# Editing a nanobody against a bacterial DinB family protein

The target was a bacterial DinB family protein: MASPQTPLELIAGQLDWANTNINNNLDFIPDDKLDWKPAPEAKSVLEIINHAAATVNMFTLVAAGKPQTQLVPVTNREDAKALVTQIVGAHKEAIKNLDPSELGKMVELPIGPAPLSMVAGIPVVELVNHHGQITYIQTLLGDTQSHLVLG

The starting nanobody, numbered sequentially rather than by an antibody scheme, was: DVQLVESGGGLVQPGGSLRLSCAASGRTSSIILMGWFRQAPGKAREFVVAITRRGVTYDAVSLEGRFTISRDNAKNTVYLQINSLRPEDTAVYYCASVDRRNSWLLQLPSDATYWGQGTLVTVSS

Predicted structure:
Amino acid sequence: MASPQTPLELIAGQLDWANTNINNNLDFIPDDKLDWKPAPEAKSVLEIINHAAATVNMFTLVAAGKPQTQLVPVTNREDAKALVTQIVGAHKEAIKNLDPSELGKMVELPIGPAPLSMVAGIPVVELVNHHGQITYIQTLLGDTQSHLVLG
Amino acid sequence: DVQLVESGGGLVQPGGSLRLSCAASGRTSSIILMGWFRQAPGKAREFVVAITRRGVTYDAVSLEGRFTISRDNAKNTVYLQINSLRPEDTAVYYCASVDRRNSWLLQLPSDATYWGQGTLVTVSS
Repeated sequence: MASPQTPLELIAGQLDWANTNINNNLDFIPDDKLDWKPAPEAKSVLEIINHAAATVNMFTLVAAGKPQTQLVPVTNREDAKALVTQIVGAHKEAIKNLDPSELGKMVELPIGPAPLSMVAGIPVVELVNHHGQITYIQTLLGDTQSHLVLG
Repeated sequence: DVQLVESGGGLVQPGGSLRLSCAASGRTSSIILMGWFRQAPGKAREFVVAITRRGVTYDAVSLEGRFTISRDNAKNTVYLQINSLRPEDTAVYYCASVDRRNSWLLQLPSDATYWGQGTLVTVSS
């Protein structure tokens, strides 16, 4: 019987799930539709990826105690997949050594103070939310199949 | 609604300095971040620097720390100090802000809720 997951281990697994599913769904968006916008105010798949990556990177740097940096936006499927894998890996590394007893400690985000638990966990929420936006665009393009990878 | 008005642009010589201002008015209590972008002729609008309501700043690494943001909370105004100006700094400089409902940070143009009209900075000998 495996040991119970700690909260940080649970977050890491959820990040892996999100990376796997975003990468898989990117393979089902045609190349010429990666920049397609469903409406003038909506984001394309590539804009969603670049936004999600920038947001996760911000949380990662806060968790690591490092200065904020700017990511270079990606412009194609291969670079988009690599970027998501990169930012998931970096966030997992940043949180793996956090002291669980300090998860309630307030740290500074660009938007204001937040508990360290939020810093550790919100990247999952971001990636799952944006995965959902990508699957919705896929549906609008006519692909109504789930491409969800469960395990 | 929020209105952002930039000022302080103009013609400067290489090596000079310039200070831009951005005054915010309207529903300013909803603003969590303010910052600056710039758009050189024929190029995409790019991030320069941002500041949080509490005064924490972050900038684009490629600008080598030559760009410094500050704010005066009493005047709802942010300032951009540009030092050691180079011809490649020639651009329209835009003030931008983020409403707390729209984004966690200000780094991409799509993060911004409100934009100013821009102020032109020309660096030429």

All structures and effects on binding described here were computed, not measured, and reflect how a predictive model judged each interface.

Design 1. S103T/D111N added a methyl group at one position in the binder's CDR3 and removed a negative charge at another. The starting design could not be placed reliably on the target, so neither Ser103 nor Asp111 had known partners. Predicted affinity fell. The edited binder had no dependable placement either, and the two effects could not be separated.

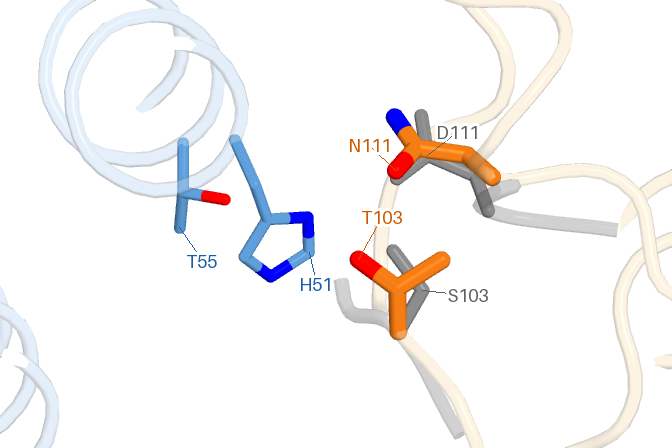
S103T/D111N near target His51 and Thr55, with old side chains in gray, new ones in orange and target residues in blue. The close-ups each come from a single predicted structure, whose polar contacts are dashed; the text goes by what most predictions agree on, which may be fewer bonds.

Design 2. R54W exchanged a flexible, positively charged CDR2 side chain, whose contacts were unknown, for a large aromatic ring. The modelled interaction got weaker. Either the lost charge or the added bulk could have been responsible, but the binder's position was too uncertain to tell.

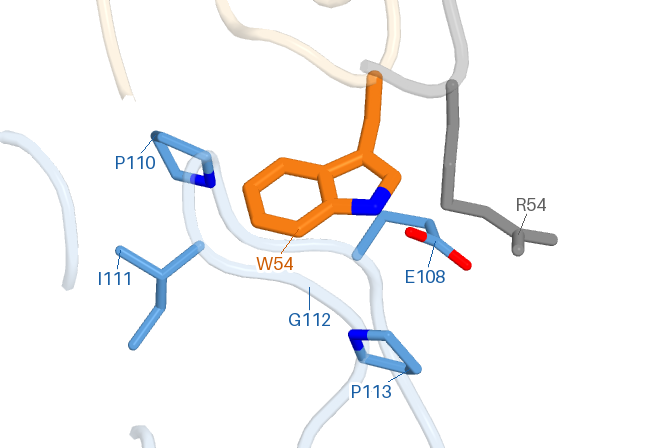
R54W with target Glu108, Pro110, Ile111, Gly112 and Pro113.

Design 3. W104V replaced the binder's CDR3 tryptophan, which had no assignable partners, with a small branched side chain. The modelled interface deteriorated. No trustworthy pose emerged, though valine offers far less nonpolar surface to bury, which may have mattered.

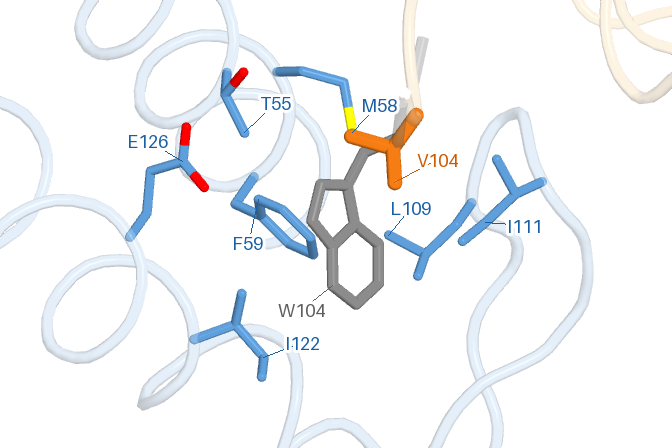
W104V with target Thr55, Met58, Phe59, Ile111 and Ile122.

Design 4. I32F put an aromatic ring in CDR1, where the contacts of binder Ile32 were undefined. Predicted affinity was essentially unchanged. The complex remained unresolved, and the starting design stayed the running best.

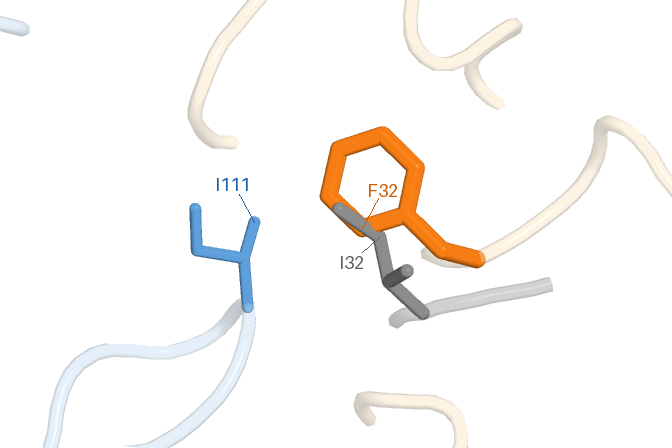
I32F beside target Ile111.

Design 5. W104Y/L105I/Q107S gave CDR3 a smaller aromatic ring, a leucine isomer and a shorter polar side chain. None of the old residues had established contacts. The modelled interaction held about level, again without a credible pose. Tyrosine may have preserved some of what tryptophan offered, although the accompanying edits could have masked a cost.

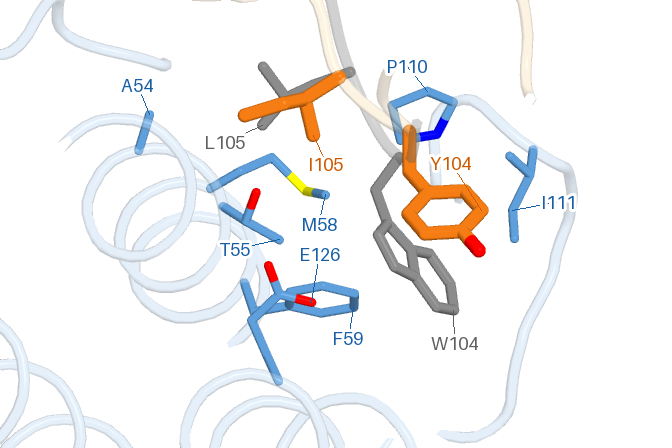
W104Y and L105I with target Ala54, Thr55, Met58, Phe59 and Ile111.

Design 6. Y58G/L105R removed a CDR2 ring and put a positive charge in CDR3, at positions with no known partners. Predicted affinity dropped. Both edits gave up hydrophobic side chains, but without a settled pose neither could be singled out.

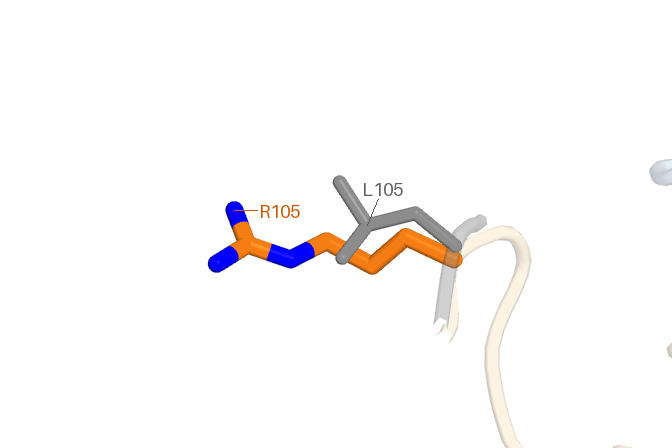
L105R, with the old binder laid onto the new pose and no target residue close enough to draw.

Design 7. S110E lengthened a serine in the binder's CDR3, whose surroundings were uncertain, into a negatively charged glutamate. The modelled interface showed no real change, and no reliable contacts appeared.

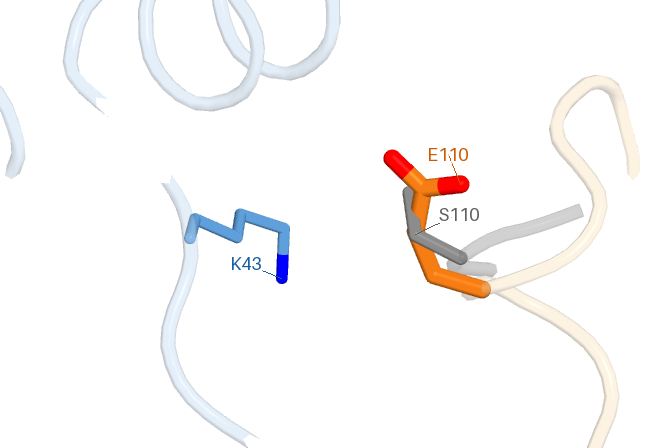
S110E beside target Lys43.

Design 8. L33P/T52K/Y58H introduced a proline in CDR1 and a lysine and a histidine in CDR2, replacing residues that could not be located against the target. The modelled interaction weakened. Proline restricts the backbone and lysine adds length and charge, but the placement was too doubtful to support either explanation.

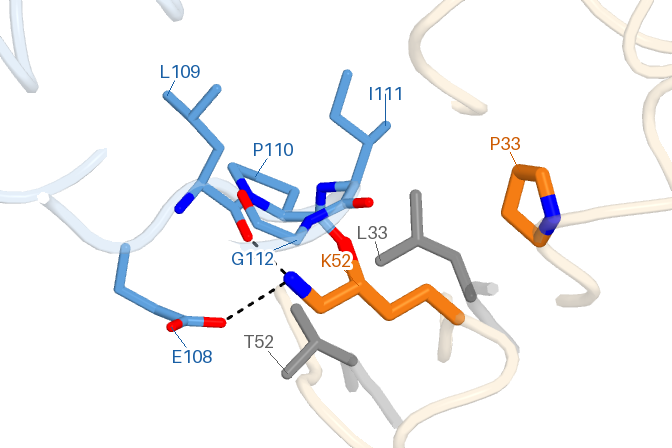
L33P and T52K with target Glu108, Leu109, Pro110, Ile111 and Gly112.

Design 9. I32V/Y58S shrank side chains in CDR1 and CDR2, neither of which had defined contacts. Predicted affinity stayed about where it was. This time the binder could be placed: its Val32 rested against target Ile111, while its Ser58 found no consistent partner. A readable pose was not in itself a gain, and the edits were not kept.

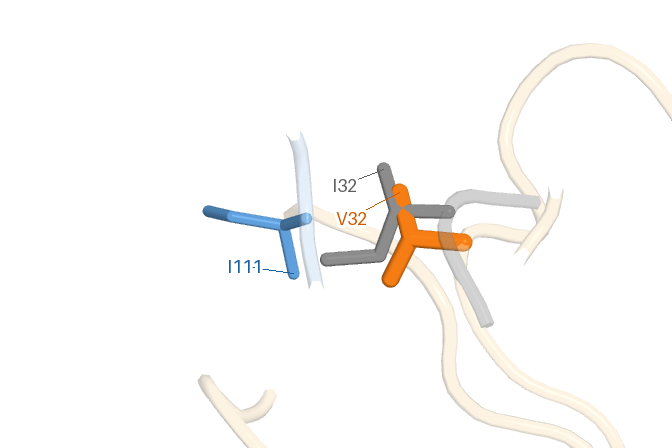
I32V beside target Ile111.

Design 10. V56R/D111Y added a positive charge to CDR2 and swapped the CDR3 aspartate for an aromatic ring. The partners of both old residues were unknown. The modelled interface deteriorated, and no dependable pose was available to show why. As in design 1, binder Asp111 was lost only alongside another edit, so its importance was merely suggested.

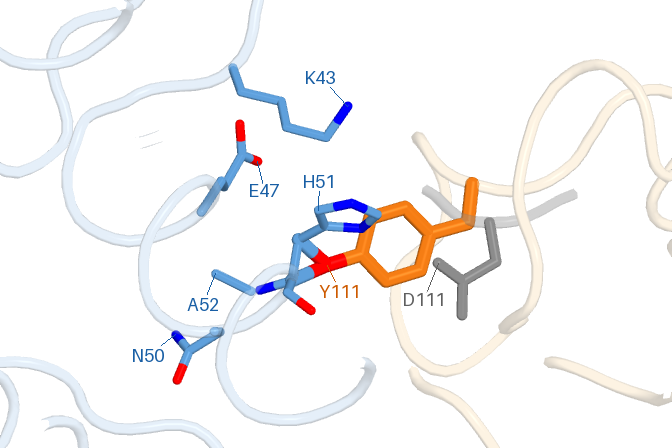
D111Y with target Lys43, Glu47, Asn50 and His51.

Design 11. W104I tried another branched aliphatic side chain in place of binder Trp104, whose contacts remained undefined. Predicted affinity fell, and the pose stayed uncertain. Valine and isoleucine had now each been worse as single edits, suggesting that this position needed a broad ring as well as hydrophobicity.

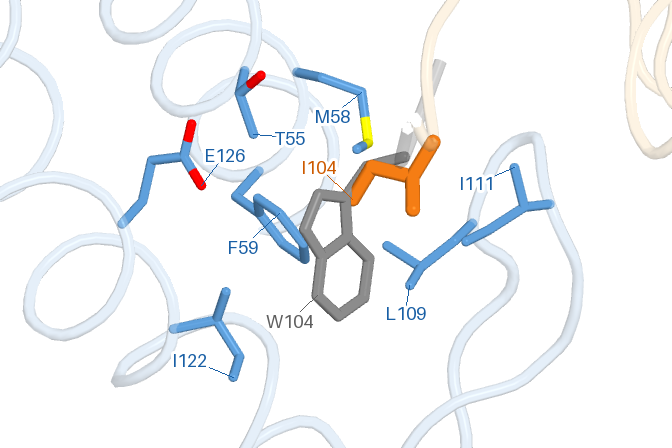
W104I with target Thr55, Met58, Phe59, Ile111 and Ile122.

Design 12. L105V shortened binder Leu105, a CDR3 residue with no established partners, by one carbon. The modelled interaction became much stronger, and this design became the running best. The binder now had a well-defined position, with its Val105 lying against Ala54 and Met58 on a target helix. A compact hydrophobic group probably fitted this patch better than the longer leucine. Isoleucine had brought no such gain in design 5, although it came with other edits.

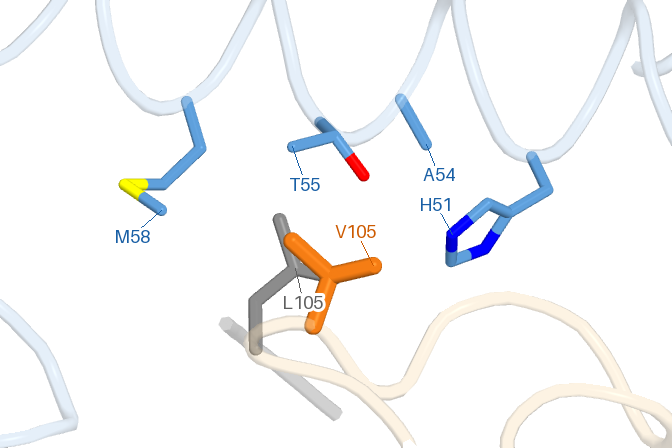
L105V with target His51, Ala54, Thr55 and Met58.

Design 13. L33F/T52S/R54K changed CDR1 and CDR2 together. Binder Leu33 and Thr52 had both leaned on target Pro110, while binder Arg54 had lain against target Glu108 and formed a salt bridge with it. Predicted affinity rose sharply, and all three edits joined Val105 in the running best. Binder Phe33 now met target Ile111, and binder Ser52 stayed against target Pro110 while hydrogen bonding to its backbone. Binder Lys54 lay along target Pro110 and Gly112, without the salt bridge. Elsewhere, binder Val56 gained contact with target Gln68 and Pro110, the backbone of framework Val61 hydrogen bonded to target Gln70, and binder Ile32 left target Pro110. A closer fit around this target loop apparently outweighed the lost charge pair, but no single edit could be credited.

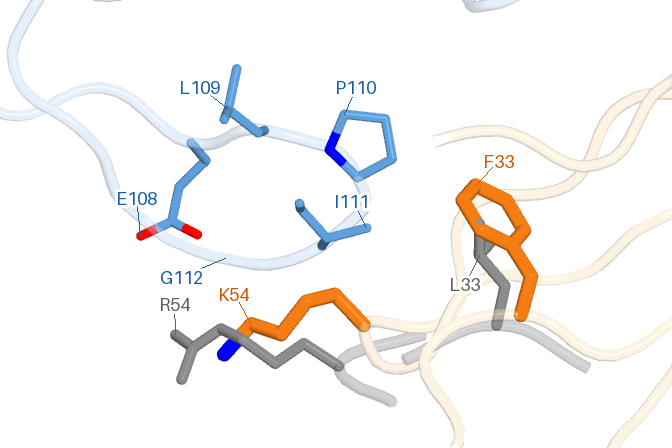
L33F and R54K with target Glu108, Leu109, Pro110, Ile111 and Gly112.

Design 14. R53Y/V105D altered binder Arg53 in CDR2, which only grazed target Pro110 and Ile111, and binder Val105, which sat on target Ala54 and Met58. The modelled interface deteriorated badly. Binder Tyr53 contacted target Ile111 and hydrogen bonded to its backbone, but binder Asp105 hardly reached target Ala54 and Thr55. The hydrogen bonds from binder Val61 to target Gln70 and from binder Gln107 to the backbone of target Leu71 disappeared, as did the contact between binder Leu108 and target Pro73. A carboxylate facing a nonpolar patch was the likelier cause, since it is costly to strip of water, though the edits were not tested apart.

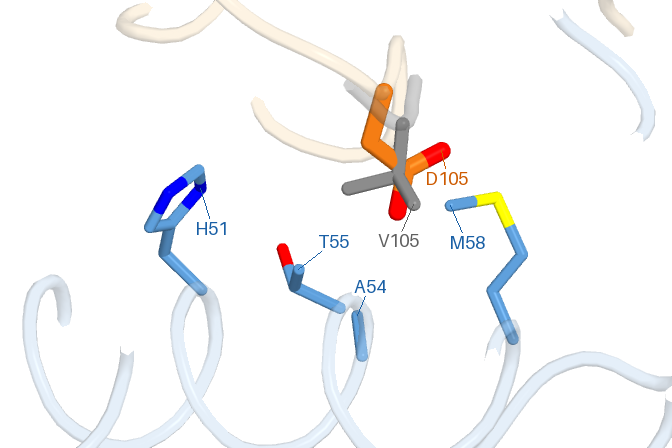
V105D with target His51, Ala54, Thr55 and Met58.

Design 15. Y58W enlarged the CDR2 ring that lay against target Gln68 and Thr69. Predicted affinity was much the same, and tyrosine was retained. Binder Trp58 kept only target Gln68. Meanwhile, binder Trp104 traded target Ile122 for Thr55 and Met58, and binder Gln107 lost touch with target Ala54. This polar target loop seemed to accept either ring without rewarding the extra bulk.

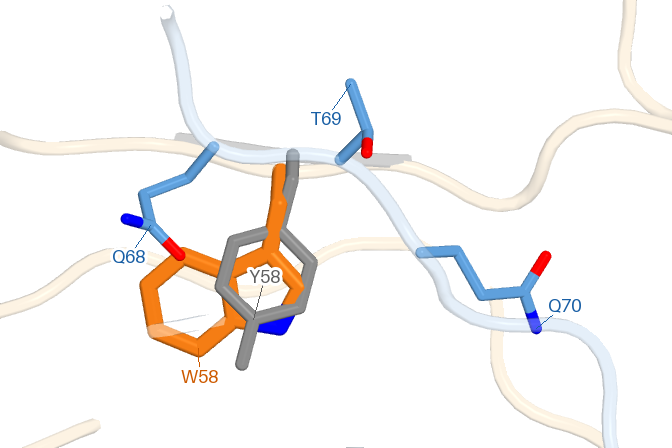
Y58W with target Gln68, Thr69 and Gln70.

Design 16. V56I/V105A/L108M changed three hydrophobic binder residues. Val56 had touched target Gln68 and Pro110, Val105 target Ala54 and Met58, and Leu108 target Asn50, His51 and Pro73. The modelled interaction got far weaker. Binder Ile56 exchanged target Gln68 for Glu108, binder Met108 exchanged target His51 for Ala54, and binder Ala105 only brushed target Met58 and Pro110. Binder Phe33 and Trp104 picked up target Pro110 and Thr55, respectively. However, binder Ile32 lost target Ile111, binder Lys54 lost target Pro110, and binder Gln107 lost its hydrogen bond to target Leu71. Alanine was probably too small to fill the valine's place, although the other edits may have contributed.

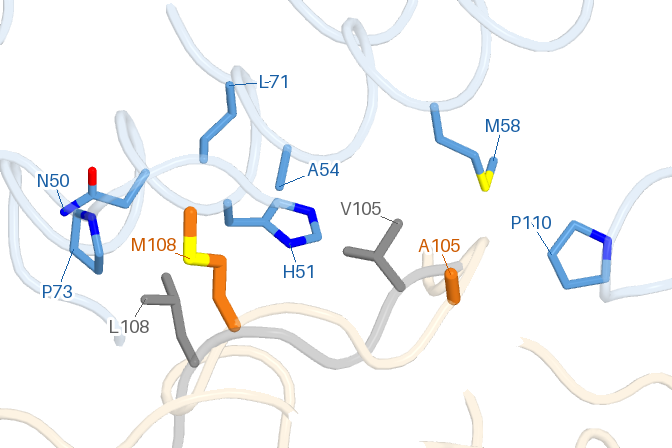
V105A and L108M with target Asn50, His51, Ala54, Met58, Pro73 and Pro110.

Design 17. S52R/S103Q lengthened two binder serines. Ser52 had nestled against target Pro110 and hydrogen bonded to its backbone, whereas Ser103 had only skimmed target His51. Predicted affinity fell steeply, and the binder could no longer be placed with confidence. Arginine plausibly did not fit where serine had approached the target backbone so closely, which would be consistent with the lysine in design 8. The glutamine could also have interfered.

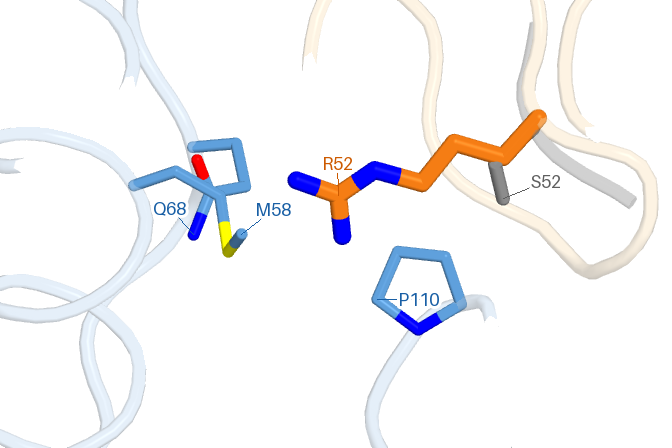
S52R with target Met58, Gln68 and Pro110.

Design 18. S103A/A112V removed a hydroxyl from binder Ser103, which lightly touched target His51, and enlarged binder Ala112, a CDR3 residue with no persistent target contact. The modelled interface improved, and both edits were kept. Binder Ala103 still only skimmed target His51, and binder Val112 had no regular partner. Binder Trp104 moved from target Ile122 to Thr55 and Met58, and binder Ser110 from target Lys43 to Glu47. The same tryptophan shift had brought no net gain in design 15, so the contacts did not readily explain the result. An indirect effect on the shape of CDR3 was possible.

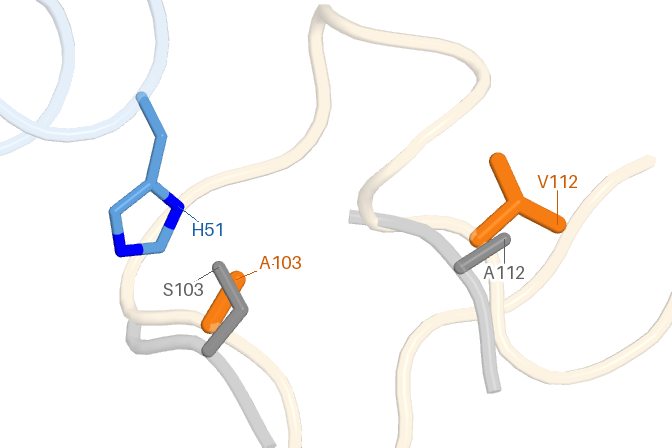
S103A/A112V with target His51.

The best design overall was design 18, which carried L33F/T52S/R54K/S103A/L105V/A112V and had a far stronger modelled interaction than the start. Its sequence was: DVQLVESGGGLVQPGGSLRLSCAASGRTSSIIFMGWFRQAPGKAREFVVAISRKGVTYDAVSLEGRFTISRDNAKNTVYLQINSLRPEDTAVYYCASVDRRNAWVLQLPSDVTYWGQGTLVTVSS

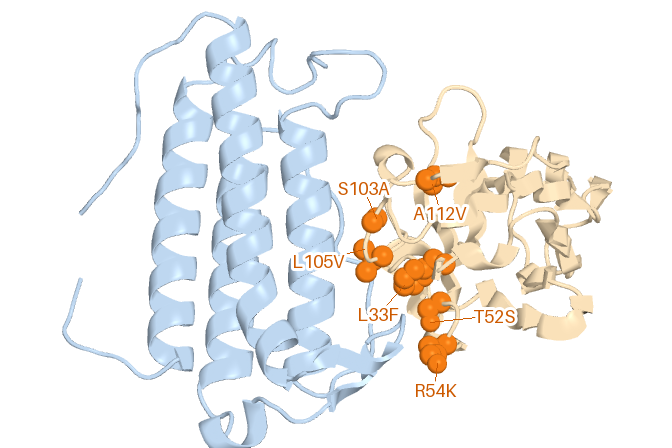
The whole final complex, with the target in pale blue, the binder in pale orange and side chains that differ from the start as orange spheres.

Against this target, the predictions favored a hydrophobic CDR3 core on the helical surface. Binder Trp104 spread over target Thr55, Met58, Phe59, Ile111 and Met118, and a large aromatic appeared to suit it. Binder position 105 did best with valine, facing target Ala54 and Met58, and this was the only edit to raise predicted affinity by itself. Around that core, binder Leu108 covered target Asn50, His51 and Pro73, and binder Gln107 hydrogen bonded to the backbone of target Leu71. The acidic binder Asp111 formed a salt bridge with target Lys43 and a hydrogen bond with target His51.

The predictions also favored close packing around target Pro110, Ile111 and Gly112. Hydrophobic binder Ile32 and Phe33 met the isoleucine, the small Ser52 and neighbouring Arg53 hydrogen bonded to the target backbone, and binder Lys54 and Val56 lay alongside. A salt bridge to target Glu108 appeared dispensable. Target Gln68 to Gln70 gave further support through binder Tyr58 and framework Phe47 and Val61, with no benefit from a larger ring at binder position 58.

The predictions argued against valine or isoleucine at binder position 104 and tryptophan at 54, each tested alone, albeit before the pose was defined. Less certainly, because these came with other edits, they disfavored a charge or an alanine at binder position 105, a long basic side chain at 52, anything larger than serine at 103, and loss of the acid at 111.